A glutamate on a beta strand, with a lysine next door and valines close by, sits at the centre of this site on large ribosomal subunit protein bL21 from Mycoplasma pneumoniae.

The target: MHAIVVCGSKQYLVHENDTFFVEKLEAPVGKEIQLDKVLMLDEKIGAPYLEKARVVCVVEKHGLQRKVNVIKHISQKHHLKKYGHRQPYTKLKVVRFVHD

The starting antibody Fv: VH: QVQLVESGGGVVRPGRSLRLSCAASGFTFSDYDMNWVRQAPGKGLEWVAYIYPKVDLQYYRDSVKGRFTISRDDSKNTLYLQMNSLRTEDTAVYYCARVKYVPTKGMLISRTIDVWGLGTTVTVSS VL: DIVMTQSPLSLSVTPGEPASISCRSSQSITDSDGDSFLDWYLQKPGHSPQLLIYLASKRFSGVPDRFSGSGSGTEYTLKISRVEAEDVGVYYCMQEYQVPFTFGQGTKLEIK

The two are predicted to dock like this:
Amino acid sequence: MHAIVVCGSKQYLVHENDTFFVEKLEAPVGKEIQLDKVLMLDEKIGAPYLEKARVVCVVEKHGLQRKVNVIKHISQKHHLKKYGHRQPYTKLKVVRFVHD
Amino acid sequence: QVQLVESGGGVVRPGRSLRLSCAASGFTFSDYDMNWVRQAPGKGLEWVAYIYPKVDLQYYRDSVKGRFTISRDDSKNTLYLQMNSLRTEDTAVYYCARVKYVPTKGMLISRTIDVWGLGTTVTVSS
Amino acid sequence: DIVMTQSPLSLSVTPGEPASISCRSSQSITDSDGDSFLDWYLQKPGHSPQLLIYLASKRFSGVPDRFSGSGSGTEYTLKISRVEAEDVGVYYCMQEYQVPFTFGQGTKLEIK
Repeated sequence: MHAIVVCGSKQYLVHENDTFFVEKLEAPVGKEIQLDKVLMLDEKIGAPYLEKARVVCVVEKHGLQRKVNVIKHISQKHHLKKYGHRQPYTKLKVVRFVHD
Repeated sequence: QVQLVESGGGVVRPGRSLRLSCAASGFTFSDYDMNWVRQAPGKGLEWVAYIYPKVDLQYYRDSVKGRFTISRDDSKNTLYLQMNSLRTEDTAVYYCARVKYVPTKGMLISRTIDVWGLGTTVTVSS
Repeated sequence: DIVMTQSPLSLSVTPGEPASISCRSSQSITDSDGDSFLDWYLQKPGHSPQLLIYLASKRFSGVPDRFSGSGSGTEYTLKISRVEAEDVGVYYCMQEYQVPFTFGQGTKLEIK
């Protein structure tokens, strides 16, 4: 079984037991969550979403992605600022698909 | 109709092992998350372990982690708890517990316990 | 771990009178959508626990309407509007917001 689900601004193709990384969610580690923006579940296609479909995940961890260098120009009165940025993420594990 | 029946309890010495079983009937076992919960004599309830169906994911309370293993055989409708290196503080009635999935208005899901087994007694003493 | 603290630990009630049991969590168990992940269980003498209330305020199927739950954040209450003889036992709150799931110490309800 597989689905395409929207979380934040991105789409994810997932199977049962898959882990995947999304932008940080406000949920504690070990909590079950439902993703309700399901574009496709097996051969069923949404328009745009399958209204009765859910992808149920558990939160495995929260973290920060690898550091990237960000360059900002502030103004002519200030020095060029360069600093690291690490994007917060949440690791999810797919535990079931629900379709009523 | 929905029923959970535990077995495998007994009296053992510290350091020994026991395997608890929980036979499920009256529902599609493979659709449900399951718990073990224990209760020491004259004490309150204490969550022990949690297992998902179909995926390799389990949780344990810290005091049993590395000693206890929760498992399931969905073809036999049976939940297991392998208890190794038993200690006197593991003495309790052990309950098999079924999780009811309850959606909420938001993203988070309730995992309440809607069915409890009858319990099986484990006594660890010298 | 989230510590759940119940009060009182023991309660003696005349039949037909109300009872109230409090449960406090060491941190909020309410999410940003306002759902509170707090369950109430009753363990009658010699029996396994049974679910009364889930999501702080929702009665489980078959639970009499004299039982009600309320609260949010860190403070929760179970109320019994008129205690009956069948209500004796030990009441537990449990948080199911995060692992490890944790119970309160229990509140023993007795009939005077």

Numbering is sequential along each chain. Antibody residues are labelled heavy or light, and all others are the target's. Every structure and outcome here was computed, with no experiment to confirm it.

At the start, heavy CDR3 ran along the strand from Lys31 to Gln34, which holds that glutamate, Glu32. Heavy CDR2 covered Val58 and Val95, and the light chain met Pro28 and Lys31. Each candidate was built from the best design so far, the reference, and compared with it.

The first candidate combined heavy Y52F, D56V and Y59L with light E96K. Heavy Tyr52 had hydrogen-bonded to Glu32, heavy Asp56 had grazed Asn17 and Lys93, heavy Tyr59 had rested on Gly30, and light Glu96 had salt-bridged Lys31. This was a far poorer predicted binder, with no reliable pose. Facing one lysine with another may have contributed.

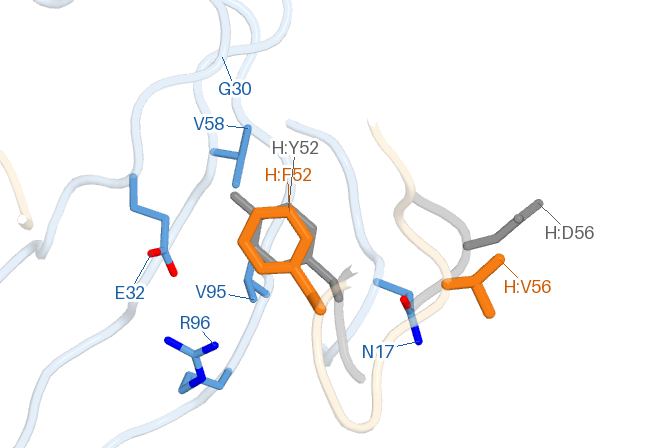
Heavy Y52F and D56V near Asn17, Glu32 and Val95, with old side chains gray, new ones orange and target residues blue. Dashes in these pictures mark polar contacts in a single prediction; the description keeps to bonds found in a majority of the models.

Next came heavy Y52I, Q58K, I109L and T112S. Besides heavy Tyr52, only heavy Ile109 had made steady contact, bonding through its backbone to Lys31 and Glu32 and lying against Ile33, Gln34 and Val56. The set was predicted to boost binding and became the reference. Leucine kept those contacts, and heavy Tyr50 took over the hydrogen bond to Glu32. No single mutation could be credited.

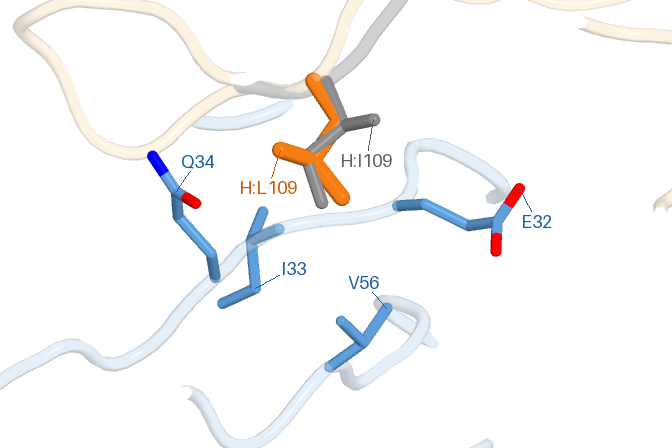
Heavy I109L beside Glu32, Ile33, Gln34 and Val56.

Heavy V55S and R111D were joined by light F37W and E96Q. Heavy Val55 had touched Asn17 and Val95, while the other three had surrounded Lys31. The candidate was expected to be a much weaker binder and could not be placed with confidence, perhaps because so much around Lys31 changed at once.

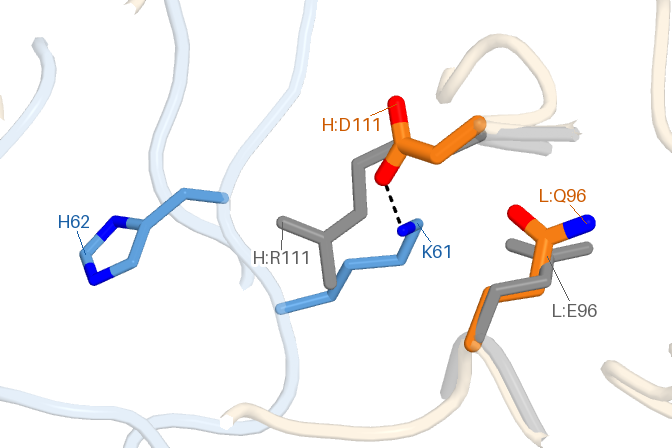
Heavy R111D and light E96Q with Lys61 and His62, the reference overlaid on the candidate's pose.

Heavy L109I and R111Y with light Y97W altered the leucine on the strand, an arginine bonded to the Gly30 backbone, and a tyrosine on Pro28. Together they were predicted to diminish binding sharply. The pose was too uncertain to show why.

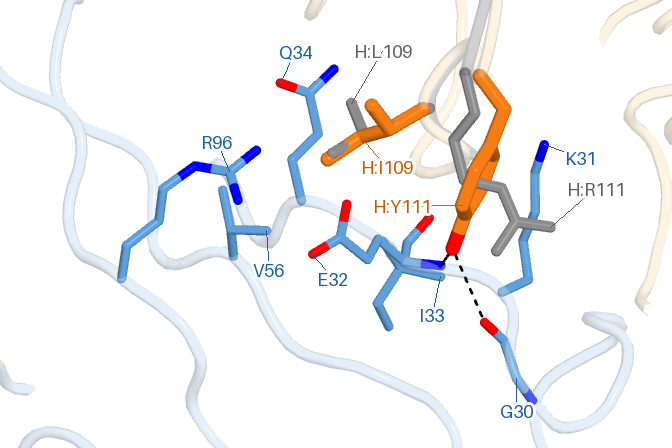
Heavy L109I and R111Y along Gly30 to Gln34.

Another candidate carried heavy I52V, T104L and L109Y. The isoleucine had covered Glu32, Val58 and Val95, the threonine's backbone had bonded to Gln34, and the leucine had lain along the strand. A far poorer predicted binder resulted, without a dependable pose. Tyrosine may have been too bulky for the leucine's place.

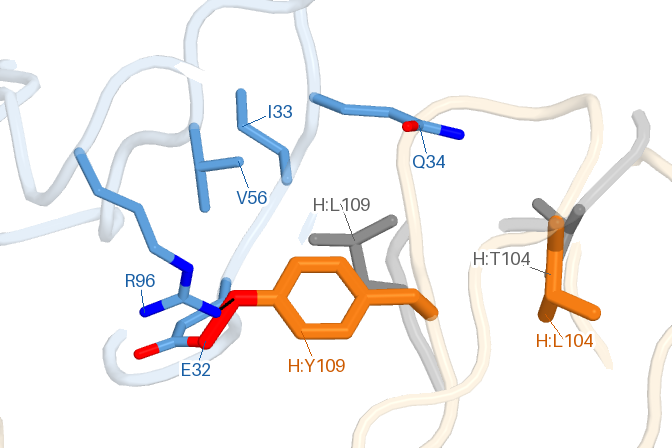
Heavy L109Y and T104L near Glu32, Gln34 and Val56.

Heavy D33Y and P103D came with light E96Q. Heavy Asp33 had formed a salt bridge with Arg96, light Glu96 had one with Lys31, and heavy Pro103 had brushed Gln34 and Arg54. Binding was expected to be much weaker, and no clear pose emerged. Removing two charge pairs was one plausible cause, and loosening the loop another.

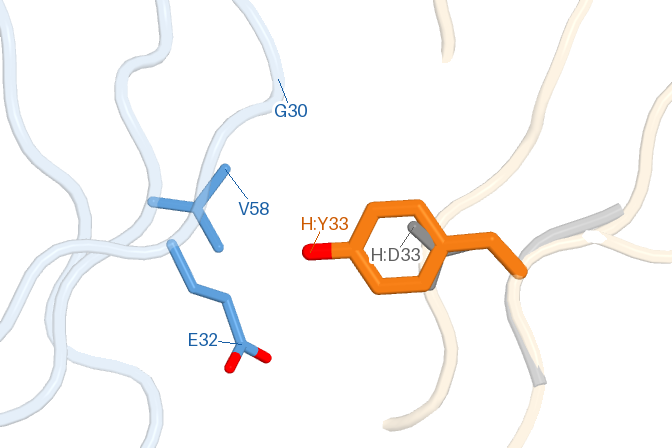
Heavy D33Y with Gly30, Glu32 and Val58, the reference overlaid on the candidate's pose.

Heavy M107F and L109H were tried with light F37Q and Y97E. The old side chains had lain against Leu25 and Ile33, the central strand, Lys31, and Pro28, respectively. This was a much poorer predicted binder, its placement unresolved. Making three packing residues more polar probably hurt.

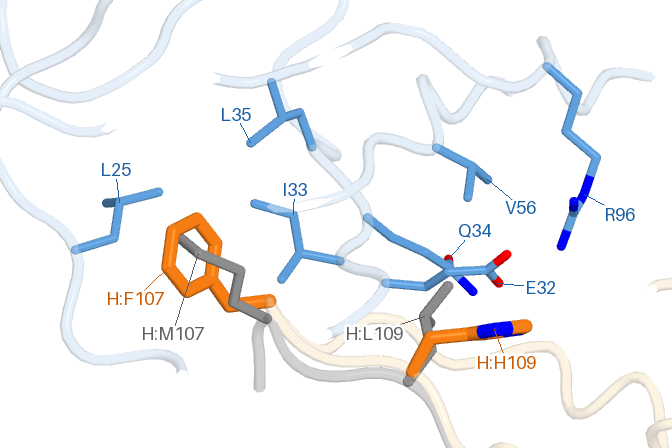
Heavy L109H and M107F near Leu25, Ile33 and Val56.

Light Y97W alone then enlarged the ring resting on Pro28. It was predicted to boost binding and was carried forward. Tryptophan stayed on Pro28, where its broader face may have suited the proline ring. Elsewhere, heavy Arg111 gained a salt bridge to Glu32, while light Glu96 lost its bridge to Lys31 and heavy Gly106 its bond to Gln34.

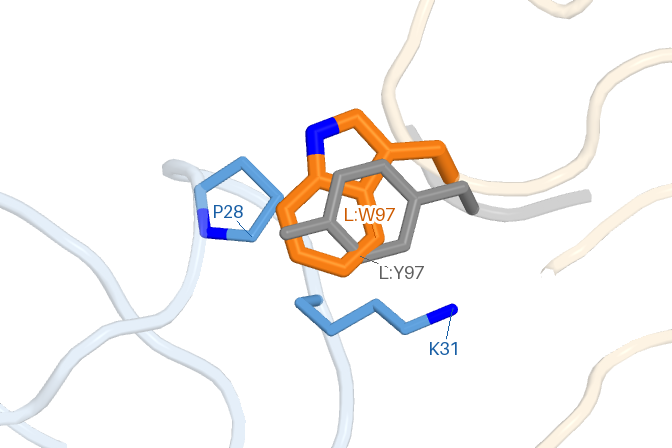
Light Y97W beside Pro28 and Lys31.

Heavy G106S changed a glycine that now had no steady contact. Predicted binding was about the same, so the reference stood. Serine found no partner either.

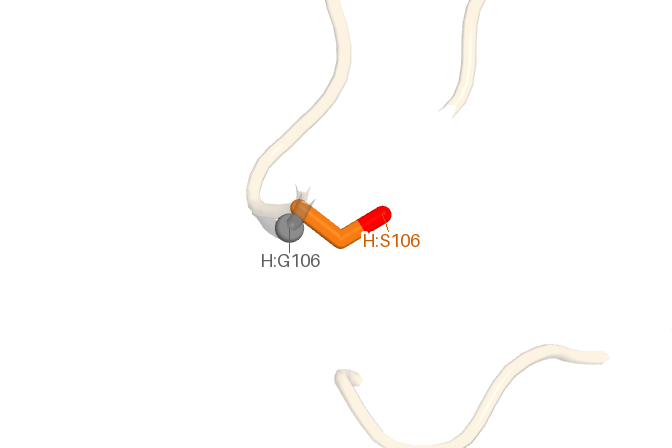
A close-up of heavy G106S.

Heavy V55Q, Y101I, P103Y and R111Y followed. The valine had touched Asn17, Lys93 and Val95, the tyrosine and arginine had both bonded to Glu32, and the proline had skimmed Gln34. The candidate was expected to be a far weaker binder. With no trustworthy pose, the cause stayed open.

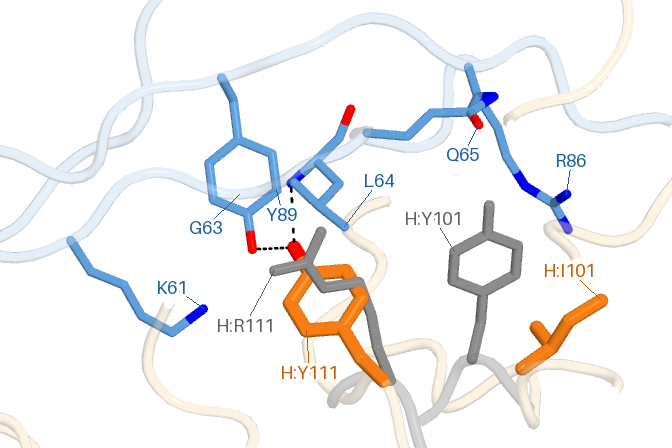
Heavy R111Y and Y101I with Lys61, Leu64 and Tyr89, the reference overlaid on the candidate's pose.

Heavy L109I, by itself, swapped the leucine on the strand for its isomer. It gave a slightly poorer predicted binder. Isoleucine touched the same residues, but heavy Tyr50 and heavy Arg111 lost their bonds to Glu32 as others formed to Gln34. The different branching may have nudged its neighbours.

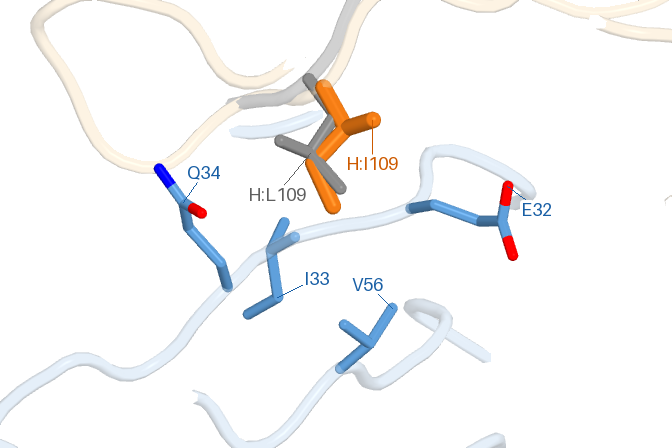
Heavy L109I against Glu32, Ile33, Gln34 and Val56.

Heavy M107P replaced a methionine that had covered Leu25 and Ile33 and paired backbones with Gln34. Expected binding hardly moved, and methionine stayed. Proline lost the packing but kept the backbone bond, suggesting that the side chain mattered little.

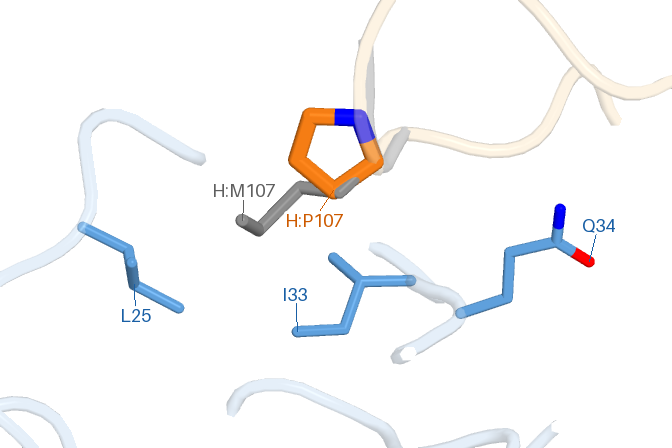
Heavy M107P near Leu25, Ile33 and Gln34.

Heavy D56L removed a charge with no steady partner on the target. It was predicted to diminish binding. Leucine made no lasting contact either, and the shifts elsewhere offered no clear explanation.

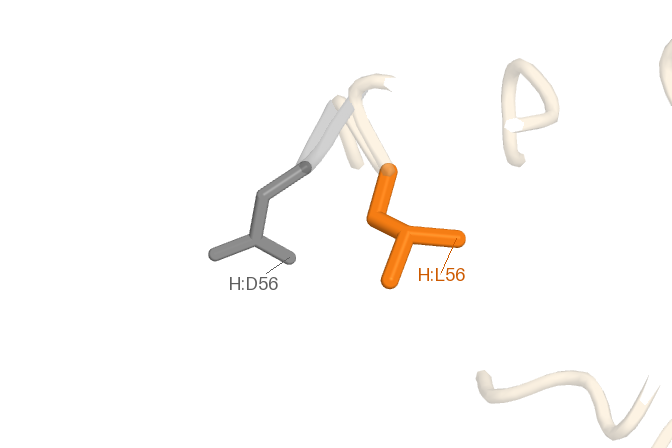
A close-up of heavy D56L.

Heavy L57I, Y101L and R111S arrived together. The leucine had touched Val58 and Lys93, the tyrosine Glu32 and Arg96, and the arginine had bonded to Gly30 and Glu32 while sitting near Lys31. This was a better predicted binder and became the reference. Isoleucine kept Lys93, the new leucine lay on Glu32, and serine only grazed Lys31. Light Glu96 regained its salt bridge. Less repulsion at Lys31 may have helped, though no mutation was isolated.

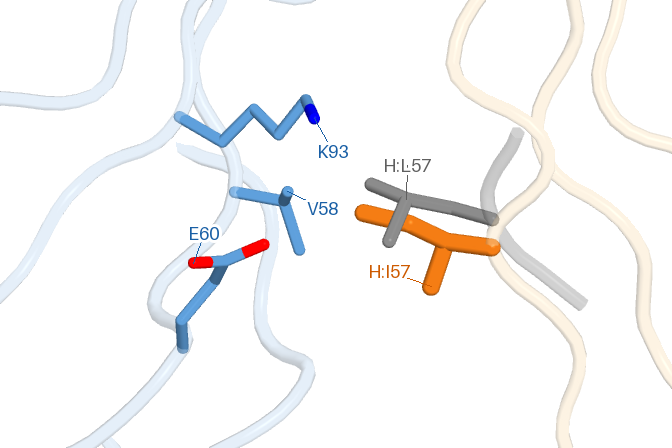
Heavy L57I beside Val58, Glu60 and Lys93.

Heavy S111P then changed that serine at the fringe of Lys31. Predicted binding held level, and serine was retained. Proline was just as detached, so the position apparently needed little contact.

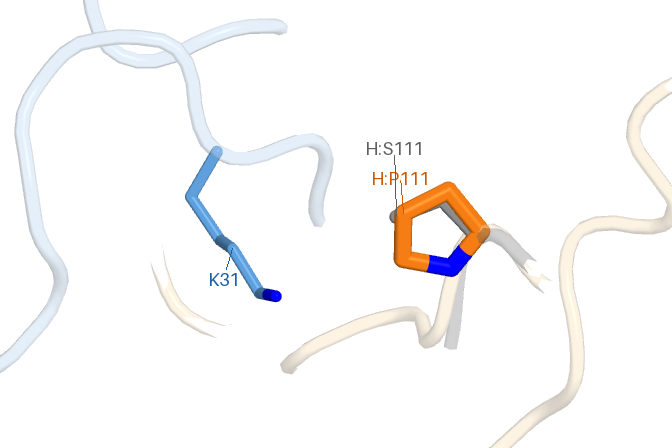
Heavy S111P next to Lys31.

Heavy L101A shortened the leucine lying on Glu32. The candidate was expected to be a weaker binder. Alanine merely brushed Arg96, and Glu32 also lost its contacts with heavy Tyr50 and heavy Ile52. Some bulk here seemed to support the packing around the glutamate.

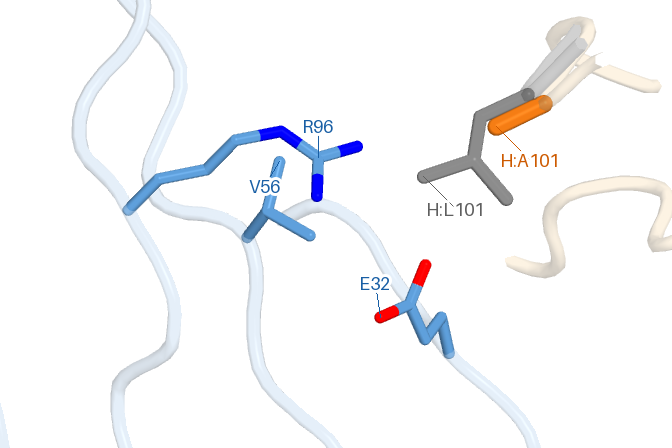
Heavy L101A with Glu32, Val56 and Arg96.

Heavy P103R replaced a proline that had scarcely reached Gln34. That one mutation was predicted to diminish binding greatly and left no credible pose. The proline may have held the loop in shape, though its contacts could not show this.

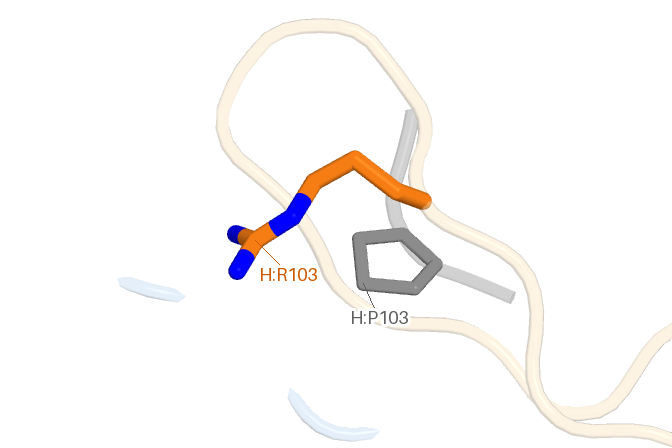
Heavy P103R, the reference overlaid on the candidate's pose.

Heavy I52Y put the starting tyrosine where isoleucine had touched Glu32, Val58 and Val95. A slightly better predicted binder, it became the reference. The ring lay on Gly30, Glu32 and Val58, and a new hydrogen bond to the Gly30 backbone perhaps outweighed the one heavy Tyr50 lost to Glu32.

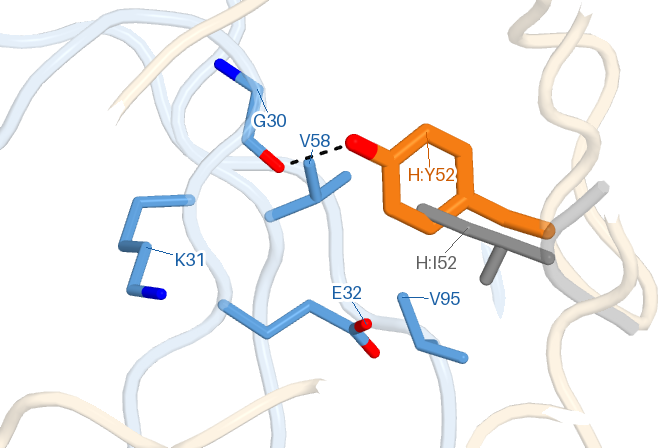
Heavy I52Y among Gly30, Glu32, Val58 and Val95.

Heavy M107P was tried on this reference too, again replacing the methionine on Leu25 and Ile33. Predicted binding was essentially unchanged, and the mutation was not kept. As before, the packing went and the backbone bond to Gln34 survived.

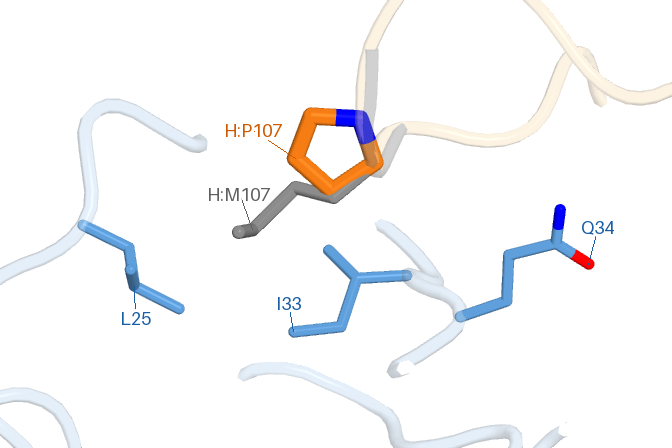
Heavy M107P beside Leu25, Ile33 and Gln34.

The best design overall carried heavy L57I, Q58K, Y101L, I109L, R111S and T112S with light Y97W. It was a far better predicted binder than the start, with a confidently modelled interface.

Its sequence: VH: QVQLVESGGGVVRPGRSLRLSCAASGFTFSDYDMNWVRQAPGKGLEWVAYIYPKVDIKYYRDSVKGRFTISRDDSKNTLYLQMNSLRTEDTAVYYCARVKLVPTKGMLLSSSIDVWGLGTTVTVSS VL: DIVMTQSPLSLSVTPGEPASISCRSSQSITDSDGDSFLDWYLQKPGHSPQLLIYLASKRFSGVPDRFSGSGSGTEYTLKISRVEAEDVGVYYCMQEWQVPFTFGQGTKLEIK

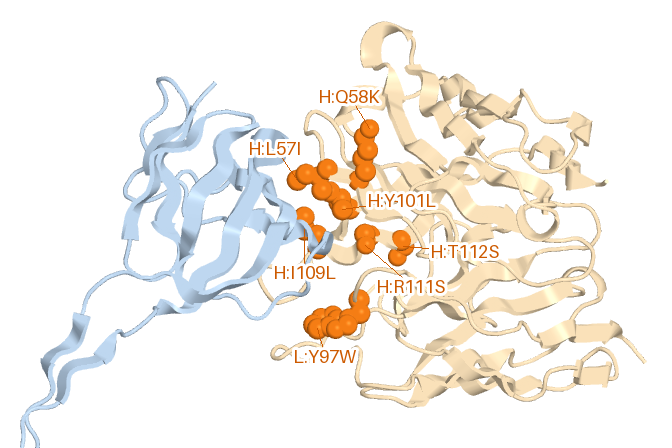
The whole complex, with the target pale blue, the binder pale orange and side chains that differ from the start as orange spheres.

For this target, the predictions favored backbone pairing with Glu32 and Gln34 through heavy positions 109 and 107. Leucine had a slight edge over isoleucine at heavy 109, while heavy 107 accepted methionine or proline. Around Glu32, they preferred leucine to alanine at heavy 101 and, narrowly, tyrosine to isoleucine at heavy 52. Pro28 was best met by tryptophan at light 97. In the best design, Lys31 had an aromatic ring at light 37, an acid at light 96 and a small neutral residue at heavy 111, while aliphatic side chains at heavy 55 and 57 covered Lys93 and Val95.

The clearest things to avoid were arginine in place of heavy Pro103 and leucine in place of heavy Asp56, although neither original made much contact. Rings like tyrosine's at heavy 109 or 111, and loss of the acid at light 96, appeared only in far poorer predicted binders, but always alongside other mutations, so the case against them was less certain.